User: The target is a DUF3791 domain-containing protein from Eubacteriales, possibly just one domain of it: MMADENIENSNELEFVVFCIENVAAKLGVDAERVYQAFTEKSDILNGYIVPEYEVLHTKSREYIVDDLLDVIKERAVEISFSNGEVQREQSSGMTANPILLQKKYCRIIECFAKQQGLSLDAALNFFYHSEVYQLIRDGVSDMHCMSDAYLVDELEQEYNRNME

The starting design is a 92-residue minibinder: GKVEEAYQKFLNFLKELGGDEKFKKVGKLVEKIIKLFDEDDKVRIIELAMQEVRMALDVDPEKIADDVIEALEEEKGEDAYEFLKEVKKKLN

Predicted complex (target, then binder):
Amino acid sequence: MMADENIENSNELEFVVFCIENVAAKLGVDAERVYQAFTEKSDILNGYIVPEYEVLHTKSREYIVDDLLDVIKERAVEISFSNGEVQREQSSGMTANPILLQKKYCRIIECFAKQQGLSLDAALNFFYHSEVYQLIRDGVSDMHCMSDAYLVDELEQEYNRNME
Amino acid sequence: GKVEEAYQKFLNFLKELGGDEKFKKVGKLVEKIIKLFDEDDKVRIIELAMQEVRMALDVDPEKIADDVIEALEEEKGEDAYEFLKEVKKKLN
């Protein structure tokens, strides 16, 4: 049994984001709810996903998602829908490949973490609770096509407002 | 055919972005990659490349190509996994 592990590098970050987004897609819930289930309502992210990275990342998407759903069930983790979230699909402007979008999230999270002196875990936490994430996810005003630097600046502005 | 039309659209798209050395390199990398695949996969690679260029304008050309290969790898699954992994190594 492995102790909790922090996210240490880009590959682990990408895998964590992949897990969150694909479980969310399978369940039909917002990814923020899955993130909270993995970190606030359980220890699945740091106690399972990250420690098991070397084995899990070699498996198919279907295997990984089914495995995580089994872990969620075994640990009796509840993931709740809010009104409107069950019906959330990519918004009217979002046609980008999910993997490319997930990679964009990771570039933004890493840059944000570096500039603010945060761990990847802390930066990931803020990102999934941010309005910037929602705008990128939904392609609002083609936000997903804005430069990484622009979006990192937006995220930092949101972060600094919330820290004041 | 379909592939040539898609590739010409891609090259025109890159030219309209400014035609600097970065985008010329992206075009060449995509051309090398698609030669290894069937016609439907070639078209898909070109589509993924356009998406990544739109979302990652500030990222190095080699990273754009890597991202496209990884996106395709995920879409194709195990059937292409080892081959795409070797292609990615050669681009890095």

Where do they meet?

Model: Binder helices 3 and 4 lie against the target's loop residues Ala96 and Asn97 and the helix that follows, which offers hydrophobic Ile99, Leu100 and Leu101 beside positively charged Lys103, Lys104 and Arg107. All structures and outcomes here are computed predictions, untested by experiment. Each variant alters the binder and is compared with the reference, the best design so far.

User: What does E52W+E75N do?

Model: Binder Glu52 rests against target Leu100 and forms a salt bridge with Arg107, while binder Glu75 hydrogen-bonds to target Asn97. The modelled interface deteriorates sharply, leaving no reliable placement for the binder. Losing the charge pair, adding bulk or shortening the reach toward Asn97 could each contribute.

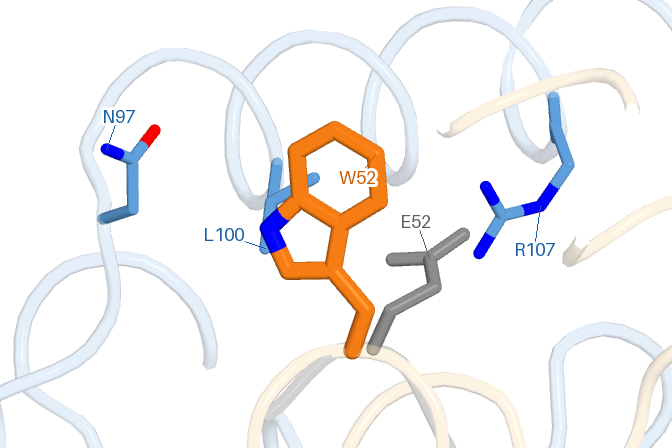
E52W is overlaid on the reference pose near target Asn97, Leu100 and Arg107, with the old side chain gray, the new one orange and target residues blue. Here and below, any dashes link polar atoms that lie close in one sampled model; the text follows the consensus of the predictions, so the two can differ.

User: And R44K?

Model: Binder Arg44 only grazes target Asn97. This variant comes out behind in the prediction, and its docking is uncertain. Lysine keeps the charge, and so marginal a contact does not explain the result.

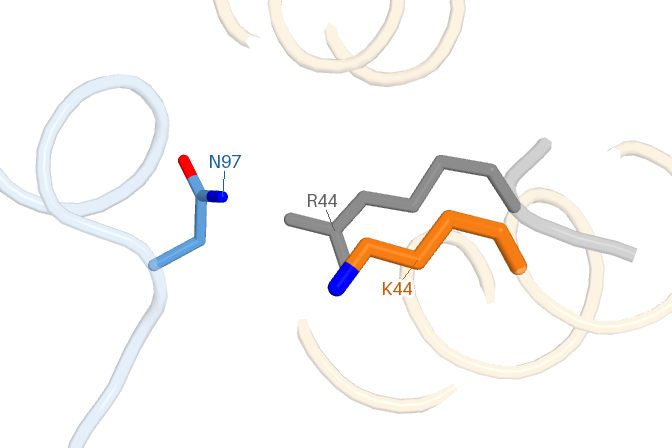
R44K is shown beside target Asn97.

User: What about Q51N+M55W?

Model: Binder Gln51 hydrogen-bonds to the backbone of target Asn97. Binder Met55 nestles among target Ala96, Leu100, Leu101 and His144, its backbone hydrogen-bonding to Lys104. The modelled interaction gets much weaker, with no dependable arrangement. Asparagine may be too short, or tryptophan too large for the pocket.

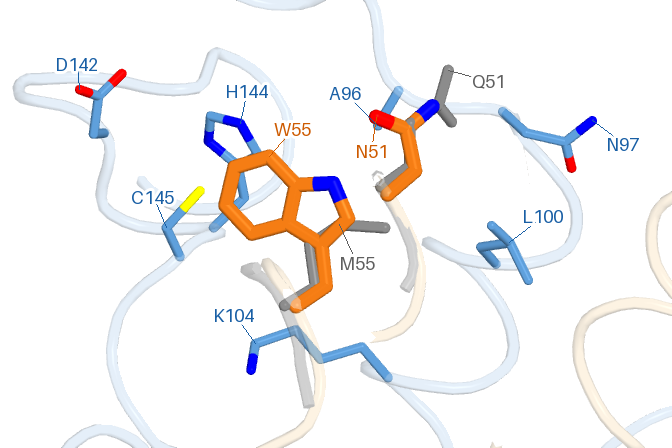
Q51N+M55W is overlaid on the reference pose near target Ala96, Asn97, Leu100 and His144.

User: How does Q51D+D79N fare?

Model: Binder Gln51 has that bond to target Asn97, whereas Asp79, in a binder loop, has no stable contact. The pair is expected to reduce affinity, and the binding geometry is unresolved. Aspartate is shorter than glutamine and its side chain cannot donate a hydrogen bond, though neither substitution is tested separately.

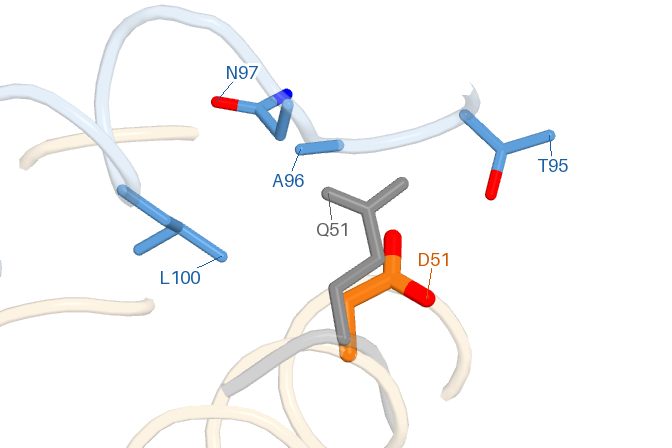
Q51D appears with target Thr95, Ala96, Asn97 and Leu100.

User: What happens with I33K+M55L?

Model: Ile33, in binder helix 2, has no lasting target contact, and Met55 occupies the target's pocket by Leu100. The modelled interface deteriorates. No trustworthy pose emerges, but branched leucine may fit less well than flexible methionine, or lysine may disturb the binder's own packing.

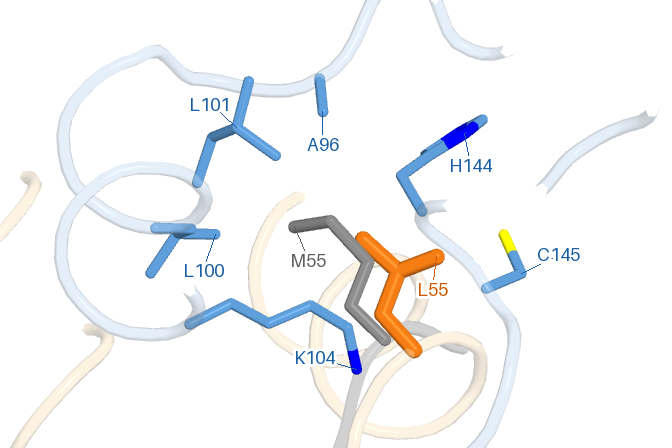
M55L is superimposed on the reference pose among target Ala96, Leu100, Leu101 and His144.

User: And D58A+A71G?

Model: Binder Asp58 brushes target Ser147 and Asp148, while binder Ala71 sits against target Ile99 and Leu100. In the prediction this variant falls far behind and cannot be placed reliably. Glycine removes a hydrophobic methyl group and tends to loosen helices, a plausible cause, although D58A may share the responsibility.

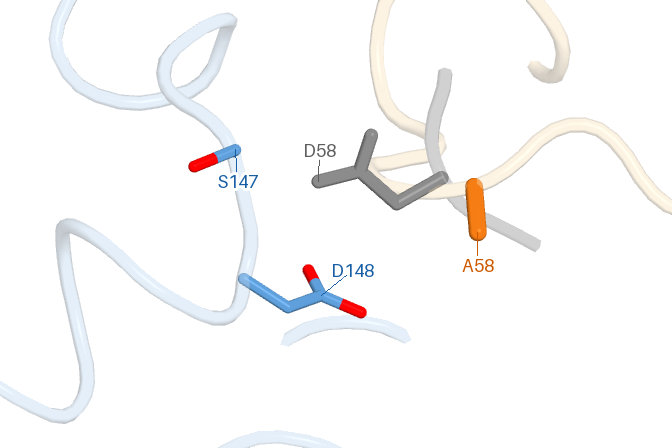
D58A is overlaid on the reference pose beside target Ser147 and Asp148.

User: What does M55F+E74M give?

Model: Binder Met55 fills its pocket, and binder Glu74 lies against target Phe18 and Ile99 while pairing with Arg61. A large reduction in affinity is expected, with the pose left uncertain. A rigid ring may not suit the pocket, and methionine at 74 cannot keep the salt bridge.

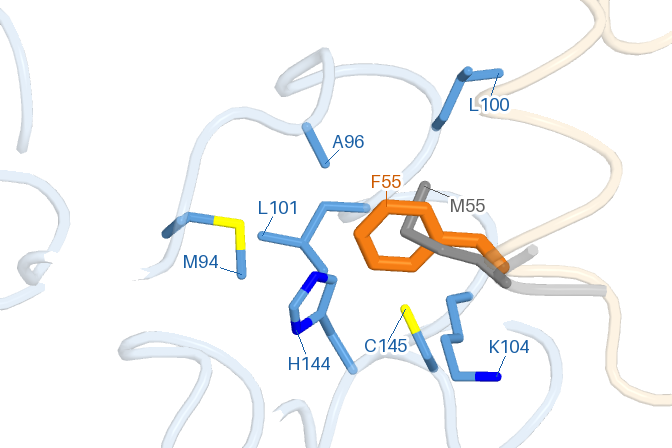
M55F is placed on the reference pose among target Ala96, Leu100, Leu101 and His144.

User: How about E52Y+E70R?

Model: Binder Glu52 pairs with target Arg107. Binder Glu70 pairs with target Lys103, though it also lies near the target's like-charged Glu14. The modelled interaction becomes far weaker, without a dependable pose. Removing acids and adding a positive charge probably suits this basic target helix poorly.

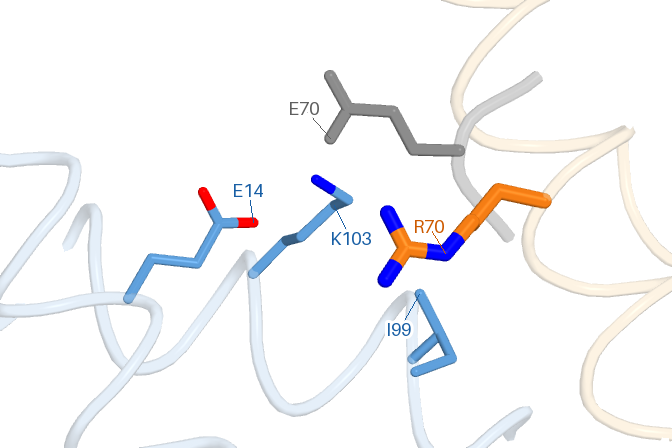
E70R is shown with target Glu14, Ile99 and Lys103.

User: And E70K+E74V?

Model: These binder glutamates form salt bridges with target Lys103 and Arg61, respectively. The variant comes out far behind in the prediction, its placement unclear. Neither replacement can keep those bridges, and valine is also a poor helix former.

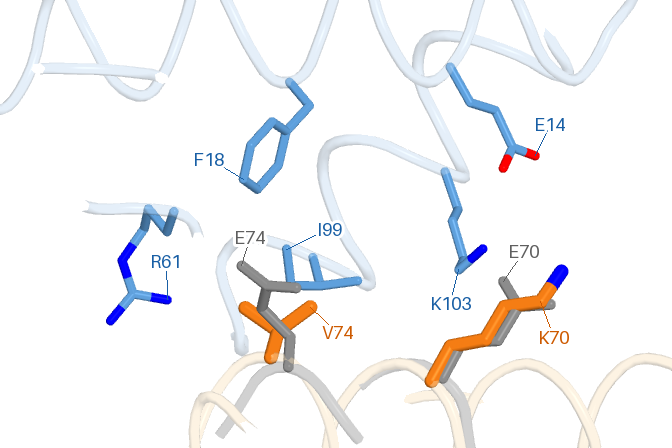
E70K+E74V is overlaid on the reference pose near target Glu14, Phe18, Arg61 and Lys103.

User: What does M55T do alone?

Model: Binder Met55 reaches among target Ala96, Leu100, Leu101 and His144. With threonine, the modelled interface deteriorates greatly, and no reliable pose remains. This isolates position 55 and suggests that a short, branched, polar side chain cannot fill the pocket. The starting design is still the reference.

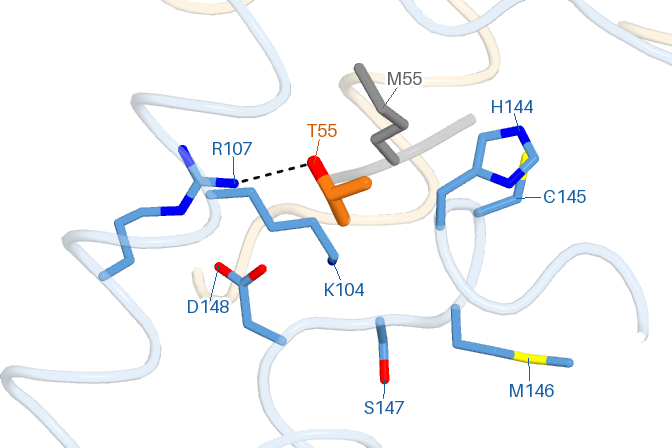
M55T appears with target Lys104, Arg107, His144 and Cys145.

User: What about D79N+E82N?

Model: Neither binder Asp79 nor Glu82, in helix 5, holds a stable target contact. The modelled interface improves greatly, and this variant becomes the reference. Binder Asn79 hydrogen-bonds to the backbone of target His57 and Lys59 and lies against Thr58 and Lys59, while binder Asn82 has no steady partner here.

Unlike aspartate, asparagine can donate hydrogen bonds to backbone carbonyls, which may secure this patch. Still, the credit belongs to the pair. D79N comes out behind when combined with Q51D, so either Q51D masks its benefit or E82N matters too.

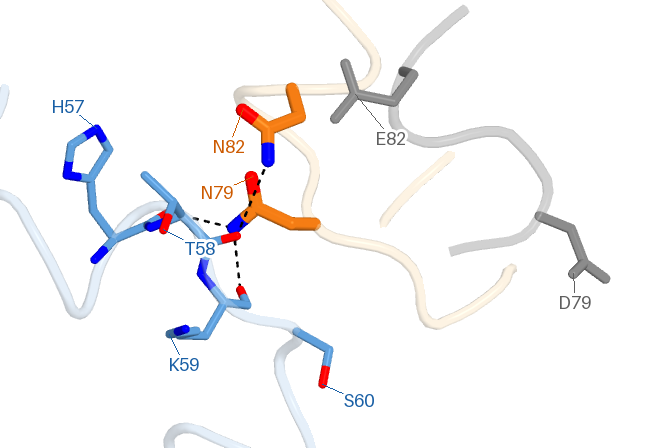
D79N+E82N is shown near target His57, Thr58 and Lys59, with the old binder overlaid on the new pose.

User: How does I33K+R54F compare?

Model: Binder Ile33 has no regular target partner, and binder Arg54 leans on target Cys145. The pair is expected to reduce affinity substantially. Lys33 makes no stable contact, and Phe54 only skims Cys145. Binder Gln51 and Val68 gain contacts with target Met94 and Leu100, but binder Met55 loses its contact with target His144 and a backbone hydrogen bond to Arg107. A less well seated Met55 may be the cost.

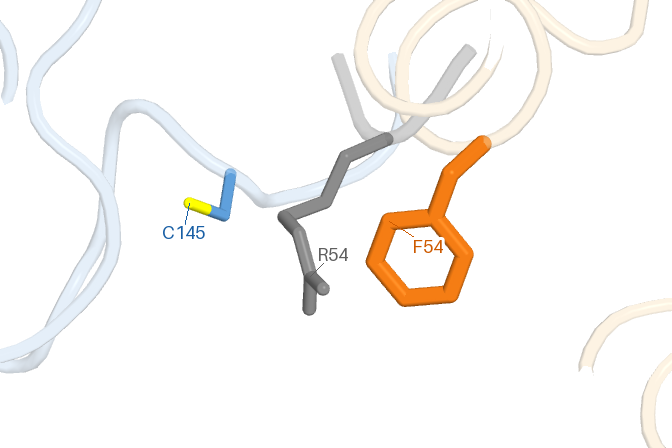
R54F is shown beside target Cys145.

User: And V26I+K63Q?

Model: Val26, in binder helix 2, has no steady target contact, while binder Lys63 sits near the like charge of target Lys103. The modelled interaction gets stronger, and both substitutions enter the reference. Neither new residue holds a target contact, and binder Glu52 loses its bridge to target Arg107. Relief of charge repulsion is a likely reason, though Ile26 could help within the binder.

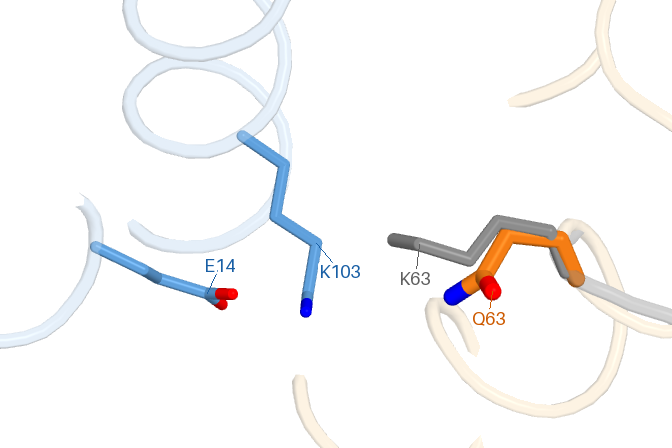
K63Q appears with target Glu14 and Lys103.

User: What happens with Q51E+R54F?

Model: Binder Gln51 touches target Ala96 and bonds to the Asn97 backbone, while binder Arg54 now just grazes target Cys145. The prediction puts this variant far behind. Glu51 keeps those contacts and adds packing against target Asn97 and Leu100, Phe54 meets target Met94 and Cys145, and binder Glu52 regains its bridge. However, binder Met55 again loses target His144. That loss, or partly burying a charge at 51, may outweigh the additions.

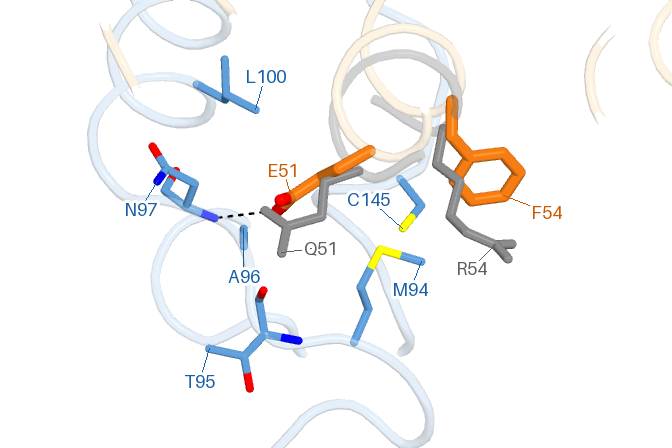
Q51E+R54F is shown with target Met94, Ala96, Asn97, Leu100 and Cys145.

User: How about A56E+A71W?

Model: Binder Ala56 lightly contacts target Arg107, and binder Ala71 now fits against target Asn97 and Leu100. The modelled interface deteriorates severely, with no credible docking. Tryptophan probably overfills the space at 71, although the effect of Glu56 cannot be separated out.

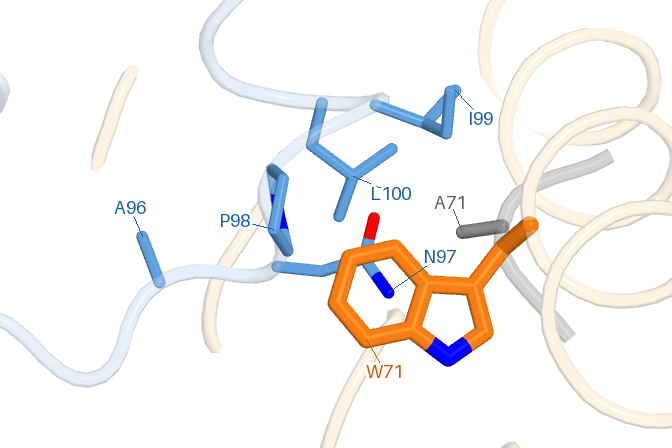
A71W is overlaid on the reference pose near target Asn97, Ile99 and Leu100.

User: And E52Y+Y81R?

Model: In the reference, binder Glu52 touches target Leu100, and binder Tyr81 rests on target His57. The modelled interaction gets much weaker. Tyr52 keeps the Leu100 contact and hydrogen-bonds to target Arg107, Arg81 touches His57 and bonds to its backbone, and binder Gln51 gains a bond to the backbone of target Thr95. These contacts do not explain the decline.

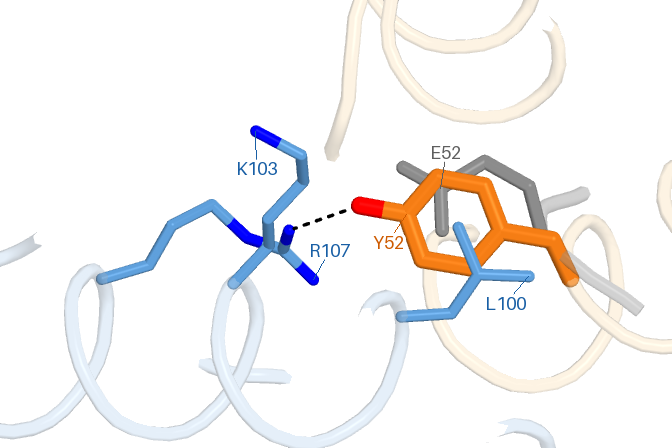
E52Y appears with target Leu100, Lys103 and Arg107.

User: What does E73A do?

Model: Glu73, in binder helix 4, has no persistent target contact. The substitution is expected to enhance affinity and joins the reference. Ala73 has no target partner either, but binder Tyr81 gains contact with target Thr58. The benefit is presumably indirect, perhaps through alanine's preference for helices.

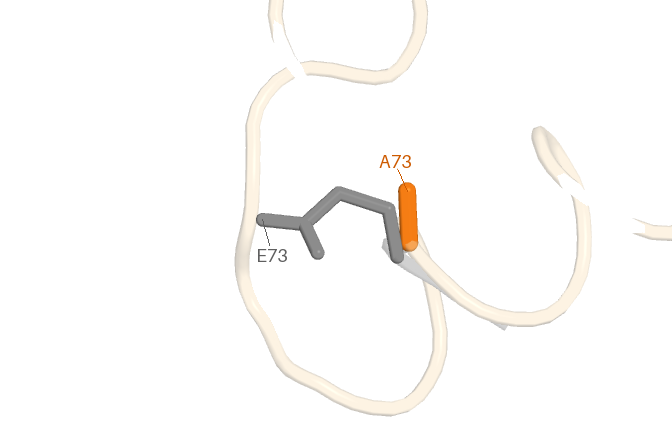
E73A is shown with no target residue close enough to draw.

User: And E70K on its own?

Model: Binder Glu70 forms a salt bridge with target Lys103, close to target Glu14. Reversing its charge leaves the variant far behind in the prediction. Lys70 pairs with Glu14 and still touches Lys103, and binder Glu52 and Asp67 gain bridges to target Arg107, but binder Met55 loses target His144. A positive charge against Lys103 probably costs more than the new bridges return, consistent with both earlier variants that make position 70 basic.

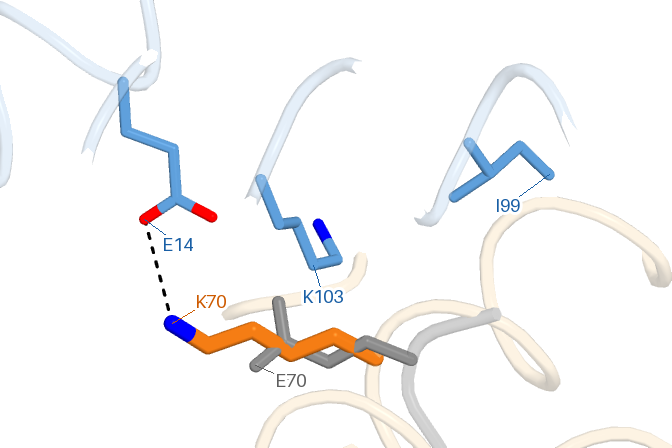
E70K is shown with target Glu14, Ile99 and Lys103.

User: Which design ranks highest overall?

Model: The one carrying V26I+K63Q+E73A+D79N+E82N, which has a confidently modelled interface and comes out far ahead of the start in the prediction: GKVEEAYQKFLNFLKELGGDEKFKKIGKLVEKIIKLFDEDDKVRIIELAMQEVRMALDVDPEQIADDVIEALAEEKGENAYNFLKEVKKKLN

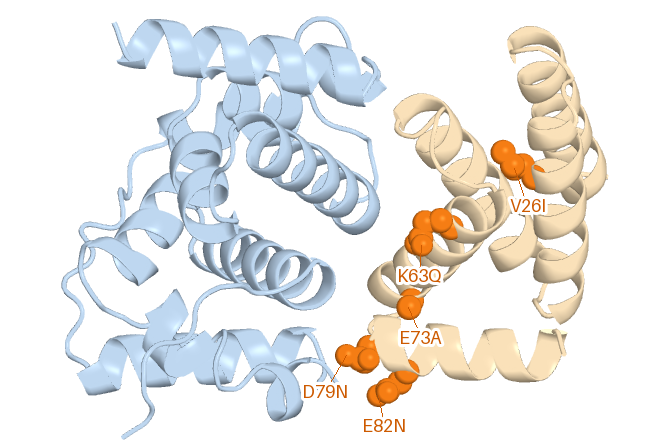
The whole final complex has the target in pale blue and the binder in pale orange, with side chains that differ from the start as orange spheres.

User: What does this target want from a binder?

Model: The predictions favor a flexible, hydrophobic methionine at binder position 55, seated among target Ala96, Leu100, Leu101, Lys104 and His144, and a small alanine at 71 against target Asn97 and Leu100. Binder Leu48, Gln51 and Glu75 surround Asn97 with packing and hydrogen bonds. Acids suit the basic surface, with binder Asp67 and Glu70 pairing with target Lys103, and binder Glu74 with target Arg61. A neutral residue appears preferable at binder position 63.

At the target's His57 to Lys59 patch, the predictions favor neutral amides at binder positions 79 and 82, alongside Tyr81. In the final model both asparagines hydrogen-bond to the target backbone, Asn82 at Thr58.

The clearest things to avoid in the binder are threonine at 55 and a positive charge at 70, and arginine is preferred over lysine at 44. Paired substitutions also argue, less directly, against aromatics at 52, 54 or 55, glycine or bulk at 71, and replacing Gln51 or Glu74. Extra contacts alone do not ensure higher predicted affinity, particularly when Met55 loses touch with target His144.